Mutations in an antibody Fv against endoribonuclease YoeB

The target was bacterial endoribonuclease YoeB: MKKVAFEPEAFEQLGEWGKEDKKVFKKILELIKDIQREPFSGIGKPEPLKYEFQGYWSRRITNEHRLVYKIEEDLLIILSCKYHYDL

The starting Fv, numbered sequentially along each chain, was: VH: EVQLVESGGGLVKPGGSLRLSCAASGFYSRLPSWHWVRQAPGKGLEWVSSINALNNSPYYADSVKGRFTISRDNSGNSLFLQMNSLRVEDTAVYYCARDSWFFRGGEISSIISNWGQGTLVTVSS VL: QSVLTQTPSASGTPGQRVTISCSGSRSNSDPLGVYWFQQFPGAAPQLLIYRYDKRPSGVPARFSGSKSDTSASLAISGLRSEDEAHYYCAARDYPSHREVFGGGTKVTVL

The predicted pose of the binder on its target:
């Protein structure tokens, strides 16, 4: 089973979801478990990302929010678990 | 809020070398690319180099290929530009810049949004 | 590779509308659109518009962007003396992983 690593922002987002919306928090954990089972197929409409994010994948958390991740050897890296709009 | 602070600029003779640094502070995403952009006195912005922070792939403008090397430290908080074989036309203010990224409507993308104050490099006999 | 061309200057009096154009090939290499920077003398550039017509938080509504088939435009309505600056359009060329900047437009308030 792959170890899970969170980028610092993703870990902060997960904590925020735990306070703001328990259903979203549970969905993120469900998606992570499904990725550990089958990295590139399964629930949440897995899609590969392009351009600067090549090598990363997304799964739908909600209509707005995505779980963005990458698989490296024995590591599942979580890049983001929230709608990202920096601007 | 993220802040970018460049250092390492100065006066150097043609053929010399300088190493520029850019330190990031505050909360920031380690995604996806960092850039060096320069501006010669009285001129426009010129892209110099980028590094994709997700896979460490470097990219260079043709005018600097083989002479400049972009890198990051392992902590990810600093960006560097090693400049060798400097020429008079390399004289410019060098800005460190970083992407903001966004995810909207199923599309993920990134654009330059944050800039440092710049550090002046003068190449002169 | 894409080249972005801007006219070098534009001018207007206070209260007028000034439009800056940015032209070049972007049909196949620009899914993220054109973005615009404002640069005051002695200062770093600041993001003004992204994805052709989106304003970041804090940018006044009198700045607006638009696009046509082969060009993007920045409009400044209700021109003010503090709008005197250089304006750069930019785009990322995804096949080559390069940033492309226009040559800049100096806006002068008369």
């Amino acid at each position: 089973m792959k170890k899970v690593a969170f980028e610092p922002e993703a870990f902060e987002q997960l904590g925020e979801w735990g306070k703001e919306d328990k259903k979203v928090f549970k969905k993120i954990l469900e998606l992570i478990k499904d990725i550990q089972r089958e990295p590139f197929s399964g629930i949440g409409k897995p899609e590969p990302l392009k351009y600067e994010f090549q090598g990363y994948w997304s799964r739908r958390i909600t209509n707005e929010h995505r779980l963005v991740y990458k698989i490296e050897e024995d590591l599942l890296i979580i890049l983001s678990c929230k709608y990202h709009y920096d601007l | 809020e993220v802040q970018l602070v460049e250092s390492g600029g100065g006066l150097v003779k043609p053929g010399g070398s300088l190493r520029l640094s850019c330190a990031a502070s505050g909360f920031y995403s380690r995604l996806p690319s960092w850039h060096w952009v320069r501006q010669a006195p009285g001129k426009g912005l010129e892209w110099v180099s980028s590094i994709n922070a997700l896979n460490n792939s470097p990219y260079y403008a043709d005018s600097v290929k083989g002479r400049f090397t972009i890198s990051r430290d392992n902590s990810g908080n600093s960006l560097f530009l090693q400049m060798n074989s400097l020429r008079v036309e390399d004289t410019a203010v060098y800005y460190c810049a970083r992407d903001s990224w966004f995810f909207r409507g199923g599309e993920i993308s990134s654009i330059i949004s944050n800039w440092g104050q710049g550090t002046l490099v003068t190449v002169s006999s | 590779q894409s080249v972005l061309t801007q006219t070098p200057s534009a001018s207007g009096t206070p209260g007028q509308r000034v439009t800056i154009s940015c032209s070049g090939s972007r049909s196949n290499s620009d899914p993220l659109g054109v973005y615009w920077f404002q640069q005051f003398p002695g200062a770093a550039p600041q993001l003004l518009i992204y994805r052709y017509d989106k304003r970041p938080s804090g940018v006044p509504a009198r700045f607006s962007g638009s696009k046509s088939d082969t060009s993007a435009s920045l409009a400044i309505s209700g021109l003010r003396s503090e709008d005197e600056a250089h304006y750069y359009c930019a785009a990322r060329d995804y096949p080559s992983h390069r940033e492309v900047f226009g040559g800049g437009t100096k806006v002068t308030v008369l």

Every structure and outcome below was a computed prediction rather than a laboratory measurement.

1. Swapping in heavy-chain P32Y and W101R gave a weaker predicted binder. Pro32 and Trp101 had both rested against target Phe53, with Trp101 also reaching Ser80 and His84. The pose shifted: Arg101 kept Phe53, but both new side chains engaged target Asp86, Tyr32 by a hydrogen bond and Arg101 by a salt bridge. Neither mutation could be blamed separately.

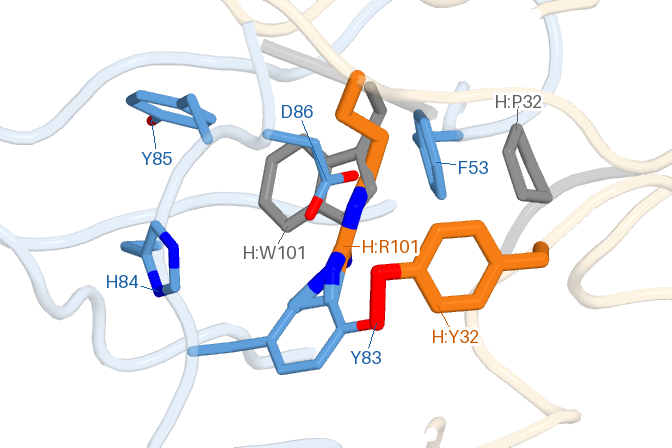
Heavy-chain P32Y and W101R near target Phe53, His84 and Asp86, with the old binder laid onto the new pose, old side chains gray, new ones orange and target residues blue. Dashes in these pictures mark polar contacts in a single prediction; the text counts only contacts that most of the models share.

2. For heavy-chain P32Y, E107Q and I108L, the call was that predicted binding went up. In CDR-H3, Glu107 had lacked a steady partner, whereas Gln107 hydrogen-bonded to the backbone of target Pro48 and lay against Leu49 and Lys50. A neutral amide may have suited this loop, which includes the acidic Glu47. Leu108 kept the isoleucine's contacts with target Leu49 and Phe53, while Tyr32 only grazed Tyr85 and Asp86. All three mutations entered the baseline, their separate contributions unknown.

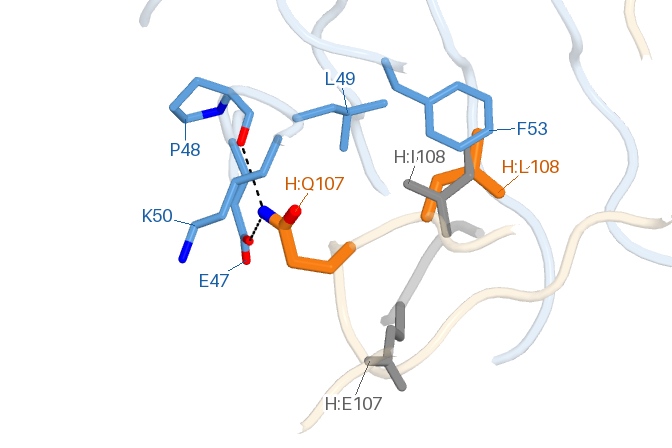
Heavy-chain E107Q and I108L beside target Pro48, Leu49, Lys50 and Phe53.

3. When the binder carried heavy-chain L54F and S110F, its predicted affinity fell sharply. Phe54, in CDR-H2, touched target Phe53 and Leu79 just as leucine had. Phe110 lay against target Glu52 but could not supply serine's hydrogen bond to it. That loss, or crowding around Phe53, may have been the cost.

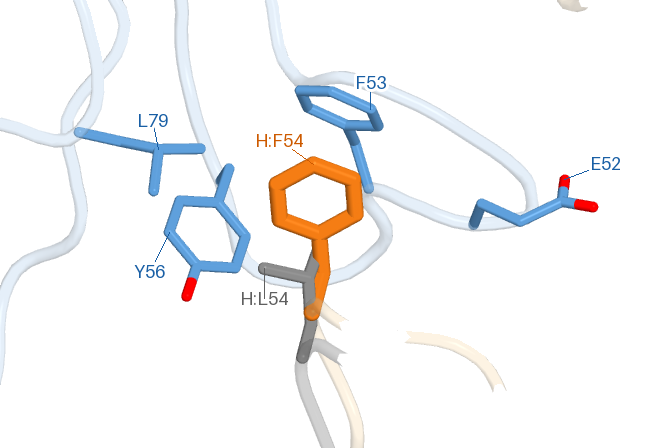
Heavy-chain L54F near target Phe53 and Leu79.

4. With heavy-chain W101R, F102Y and S110T swapped in, the binder ended up weaker in the prediction. Tyr102 and Thr110 preserved their predecessors' contacts. Arg101 gained a salt bridge to target Glu9 but gave up tryptophan's packing against Phe53, Leu79 and Tyr85, making it the likeliest cause.

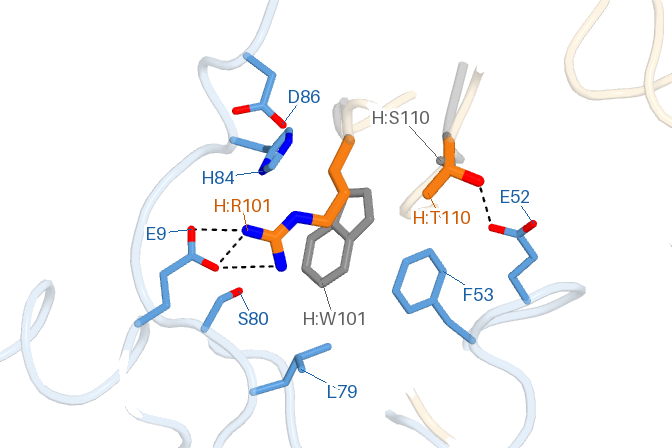
Heavy-chain W101R and S110T with target Glu9, Glu52, Phe53 and Leu79.

5. The call for heavy-chain F103W was a rise in predicted binding. Phe103 had touched target Arg66, Val68 and Tyr83; tryptophan kept Arg66 and Val68 and exchanged Tyr83 for Leu49 and Ser58. The larger ring probably covered these strand residues better, outweighing the backbone hydrogen bonds lost nearby. This mutant became the baseline.

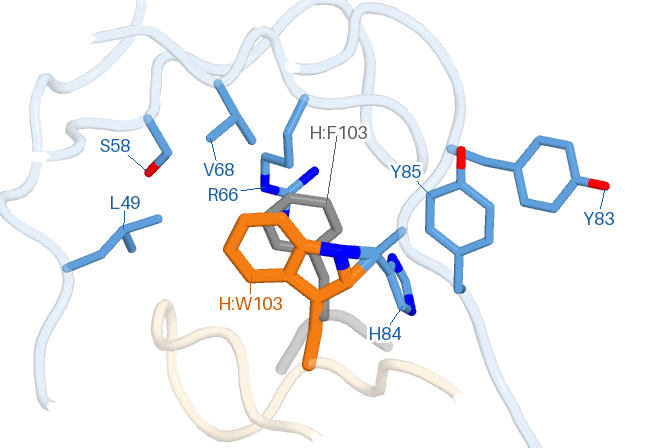
Heavy-chain F103W among target Leu49, Ser58, Arg66 and Val68.

6. With light-chain L32F, predicted affinity held about steady. Leu32, in CDR-L1, had made no lasting contact, and phenylalanine merely brushed target Glu52. The ring apparently found little to cover, and the baseline was unchanged.

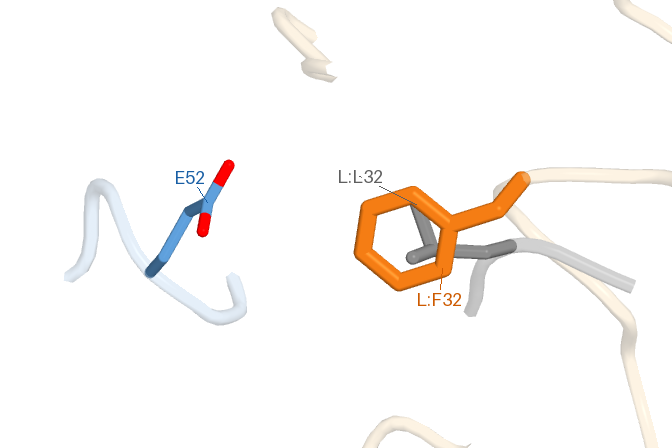
Light-chain L32F near target Glu52.

7. Swapping in heavy-chain W101R alone left a weaker predicted binder. Arginine formed salt bridges with target Glu9 and Asp86 and still touched Phe53 and Tyr85, but lost Leu79. Exposed charge pairs compete with water, and these apparently did not repay the loss of a broad ring on a hydrophobic patch.

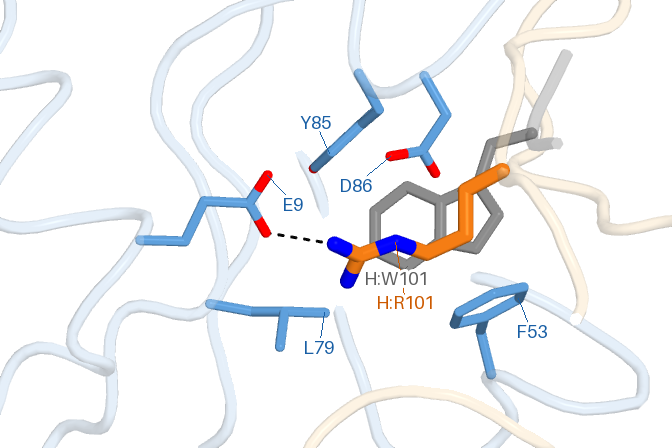
Heavy-chain W101R with target Glu9, Phe53, Leu79, Tyr85 and Asp86.

8. For light-chain Y94W, predicted binding came out essentially flat. Both rings at this CDR-L3 position lay against target Tyr51 and Glu52. The extra bulk reached nothing new, so Tyr94 stayed.

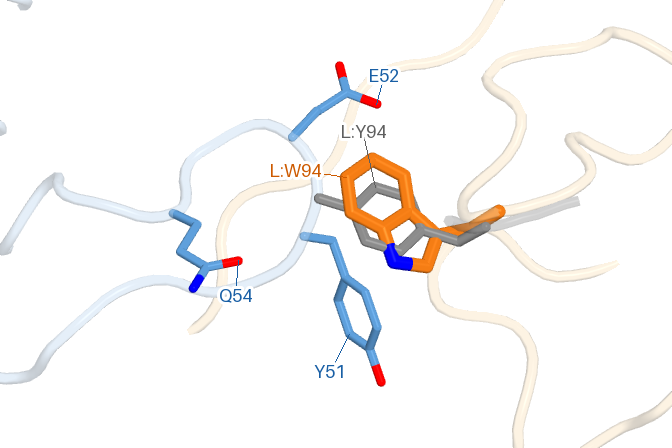
Light-chain Y94W against target Tyr51 and Glu52.

9. Once the binder carried heavy-chain G106D and light-chain S29F, its predicted affinity rose. Gly106 had only skimmed the target, but aspartate formed salt bridges with target Arg60 and Arg66, despite lying near the like-charged Glu47. Light-chain Phe29 made no steady contact, where serine had grazed target Tyr51. The aspartate was therefore the more plausible source of the gain, though it was not tested alone. Both mutations joined the baseline.

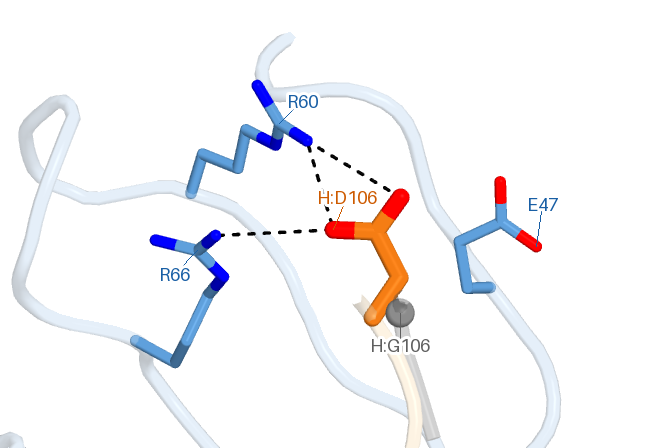
Heavy-chain G106D with target Glu47, Arg60 and Arg66.

10. Light-chain D30R and R92K made for a weaker predicted binder. Position 30 had no stable partner either way. Arg92 had formed a salt bridge with target Glu52, which lysine hardly reached. The charge was conserved, so arginine's reach and forked tip probably mattered.

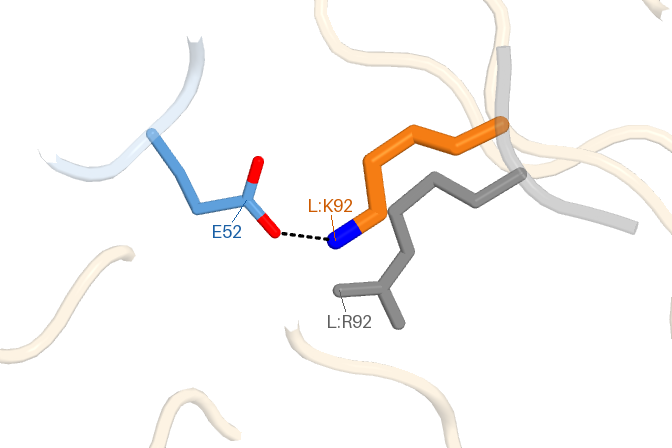
Light-chain R92K near target Glu52.

11. The call for heavy-chain W101R, alone on the current baseline, was a steep drop in predicted binding. Arginine paired with target Glu9 and kept Phe53, but left Leu79 and Tyr85. Heavy-chain Trp103 and Leu108 also lost target Tyr85, suggesting that Trp101 had supported its neighbours' packing.

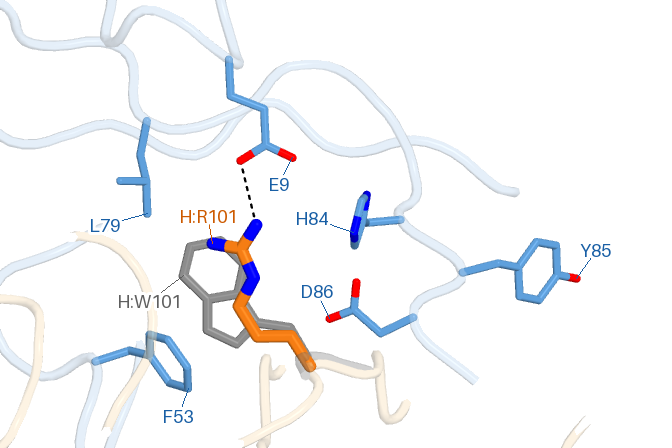
Heavy-chain W101R with target Glu9, Phe53, Leu79 and Tyr85.

12. With heavy-chain L31I, Y32L and L54N, predicted affinity fell a long way. Ile31 kept target Leu79 and traded Glu7 for Tyr56, while Leu32 lost tyrosine's hydrogen bond to Asp86. Asn54 hydrogen-bonded to target Lys70 but abandoned leucine's contacts with Phe53, Tyr56 and Leu79. Uncovering that hydrophobic patch was a likely cost, although no mutation was isolated.

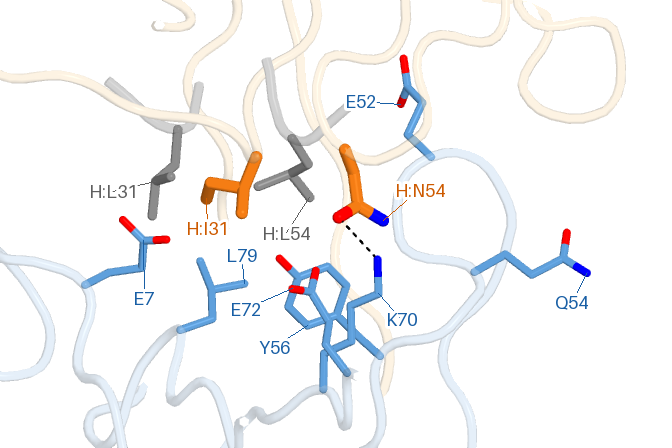
Heavy-chain L31I and L54N with target Glu7, Tyr56, Lys70 and Leu79.

13. Swapping in light-chain S57D weakened predicted binding. Serine and aspartate at this CDR-L2 position both only grazed target Leu87, so the local contacts did not explain the result. Farther away, heavy-chain Trp101 and Trp103 lost touch with target Tyr85.

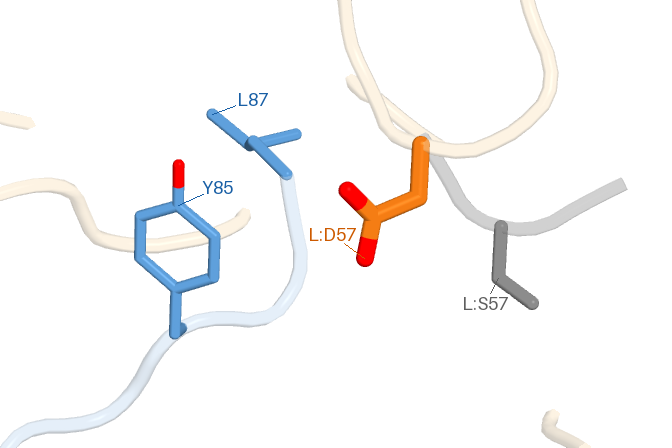
Light-chain S57D near target Tyr85 and Leu87.

14. For heavy-chain Y28T and W101R with light-chain P31K, predicted binding was down. Thr28 brushed target Glu9 and Lys31 met Tyr51, where neither original residue had held a contact. Arg101, however, kept only Phe53 of tryptophan's partners, and the loss of Leu79 and Tyr85 probably dominated.

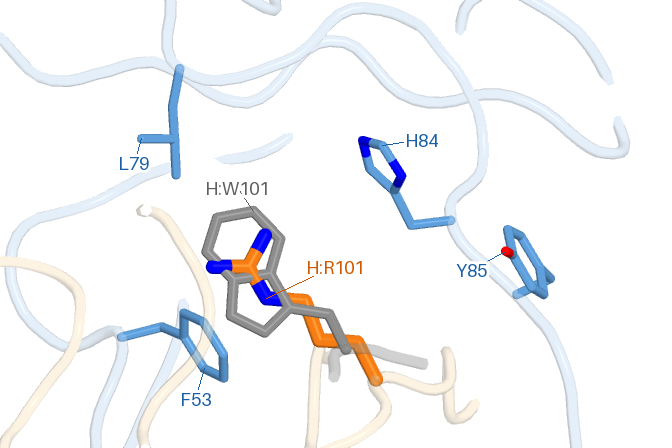
Heavy-chain W101R near target Phe53, Leu79 and Tyr85.

15. When the binder carried heavy-chain S29V and S113N plus light-chain Y94F, its predicted affinity declined. Asn113 sat more firmly against target Leu87 than serine had, and Phe94 kept Tyr51 while adding Glu52. Val29, lacking a hydroxyl, lost the hydrogen bond to target Glu9, a plausible but unproven cause.

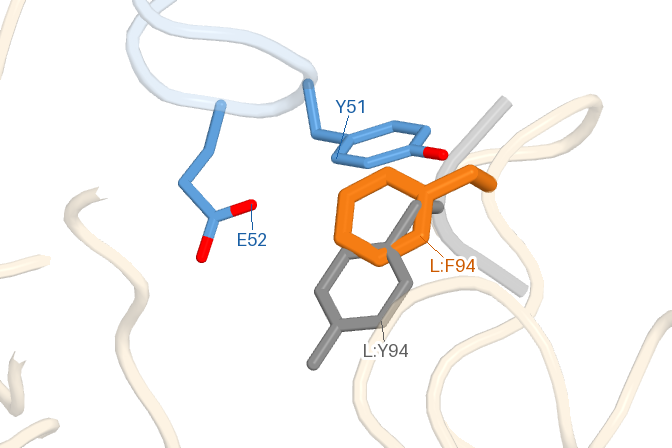
Light-chain Y94F beside target Tyr51 and Glu52, with the old binder laid onto the new pose.

16. Swapping in heavy-chain W101R, S110T and I111V produced a weaker predicted binder. Arg101 again gained target Glu9 at the expense of Leu79 and Tyr85. Thr110 touched target Phe53 but lost the hydrogen bond to Glu52 that it had kept in mutant 4, and the shorter Val111 scarcely reached Leu87. Each could have contributed.

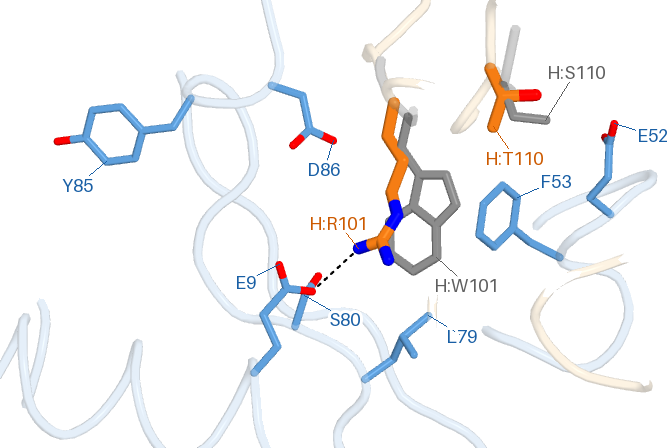
Heavy-chain W101R and S110T with target Glu9, Glu52, Phe53, Leu79 and Tyr85.

The best design overall was mutant 9, which carried heavy-chain P32Y, F103W, G106D, E107Q and I108L with light-chain S29F. It was predicted to bind far better than the starting Fv, through a confidently modelled interface.

Its sequence was: VH: EVQLVESGGGLVKPGGSLRLSCAASGFYSRLYSWHWVRQAPGKGLEWVSSINALNNSPYYADSVKGRFTISRDNSGNSLFLQMNSLRVEDTAVYYCARDSWFWRGDQLSSIISNWGQGTLVTVSS VL: QSVLTQTPSASGTPGQRVTISCSGSRSNFDPLGVYWFQQFPGAAPQLLIYRYDKRPSGVPARFSGSKSDTSASLAISGLRSEDEAHYYCAARDYPSHREVFGGGTKVTVL

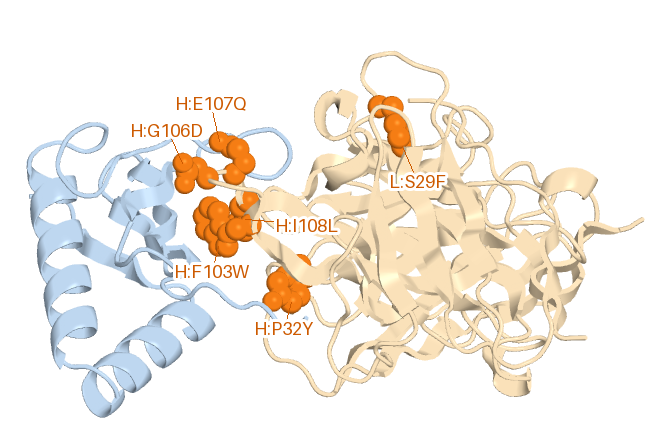
The final complex, with the target pale blue, the binder pale orange and the side chains that differ from the start as orange spheres.

Against YoeB, the predictions favored hydrophobic cover supplied mainly by CDR-H3. Heavy-chain Trp101 lay over target Phe53, Leu79 and Tyr85, with Leu54 and Leu108 sharing that patch, and tryptophan outperformed phenylalanine at heavy-chain 103, against target Arg66 and Val68. Around this core, the favored design had an acid at heavy-chain 106 for target Arg60 and Arg66, and an amide at 107 for the backbone of Pro48 and Lys50. Hydroxyls at heavy-chain 29, 32 and 110 met target Glu9, Asp86 and Glu52, respectively, and light-chain Arg92 also paired with Glu52. Most of these polar preferences were inferred from combined mutations.

The clearest thing to avoid was arginine at heavy-chain 101, which accompanied weaker predicted binding every time, even when it made salt bridges. Mutants that replaced heavy-chain Leu54, removed those hydroxyls or put lysine at light-chain 92 also fared worse, as did aspartate at light-chain 57. Larger side chains at light-chain 32 and 94 brought no predicted gain.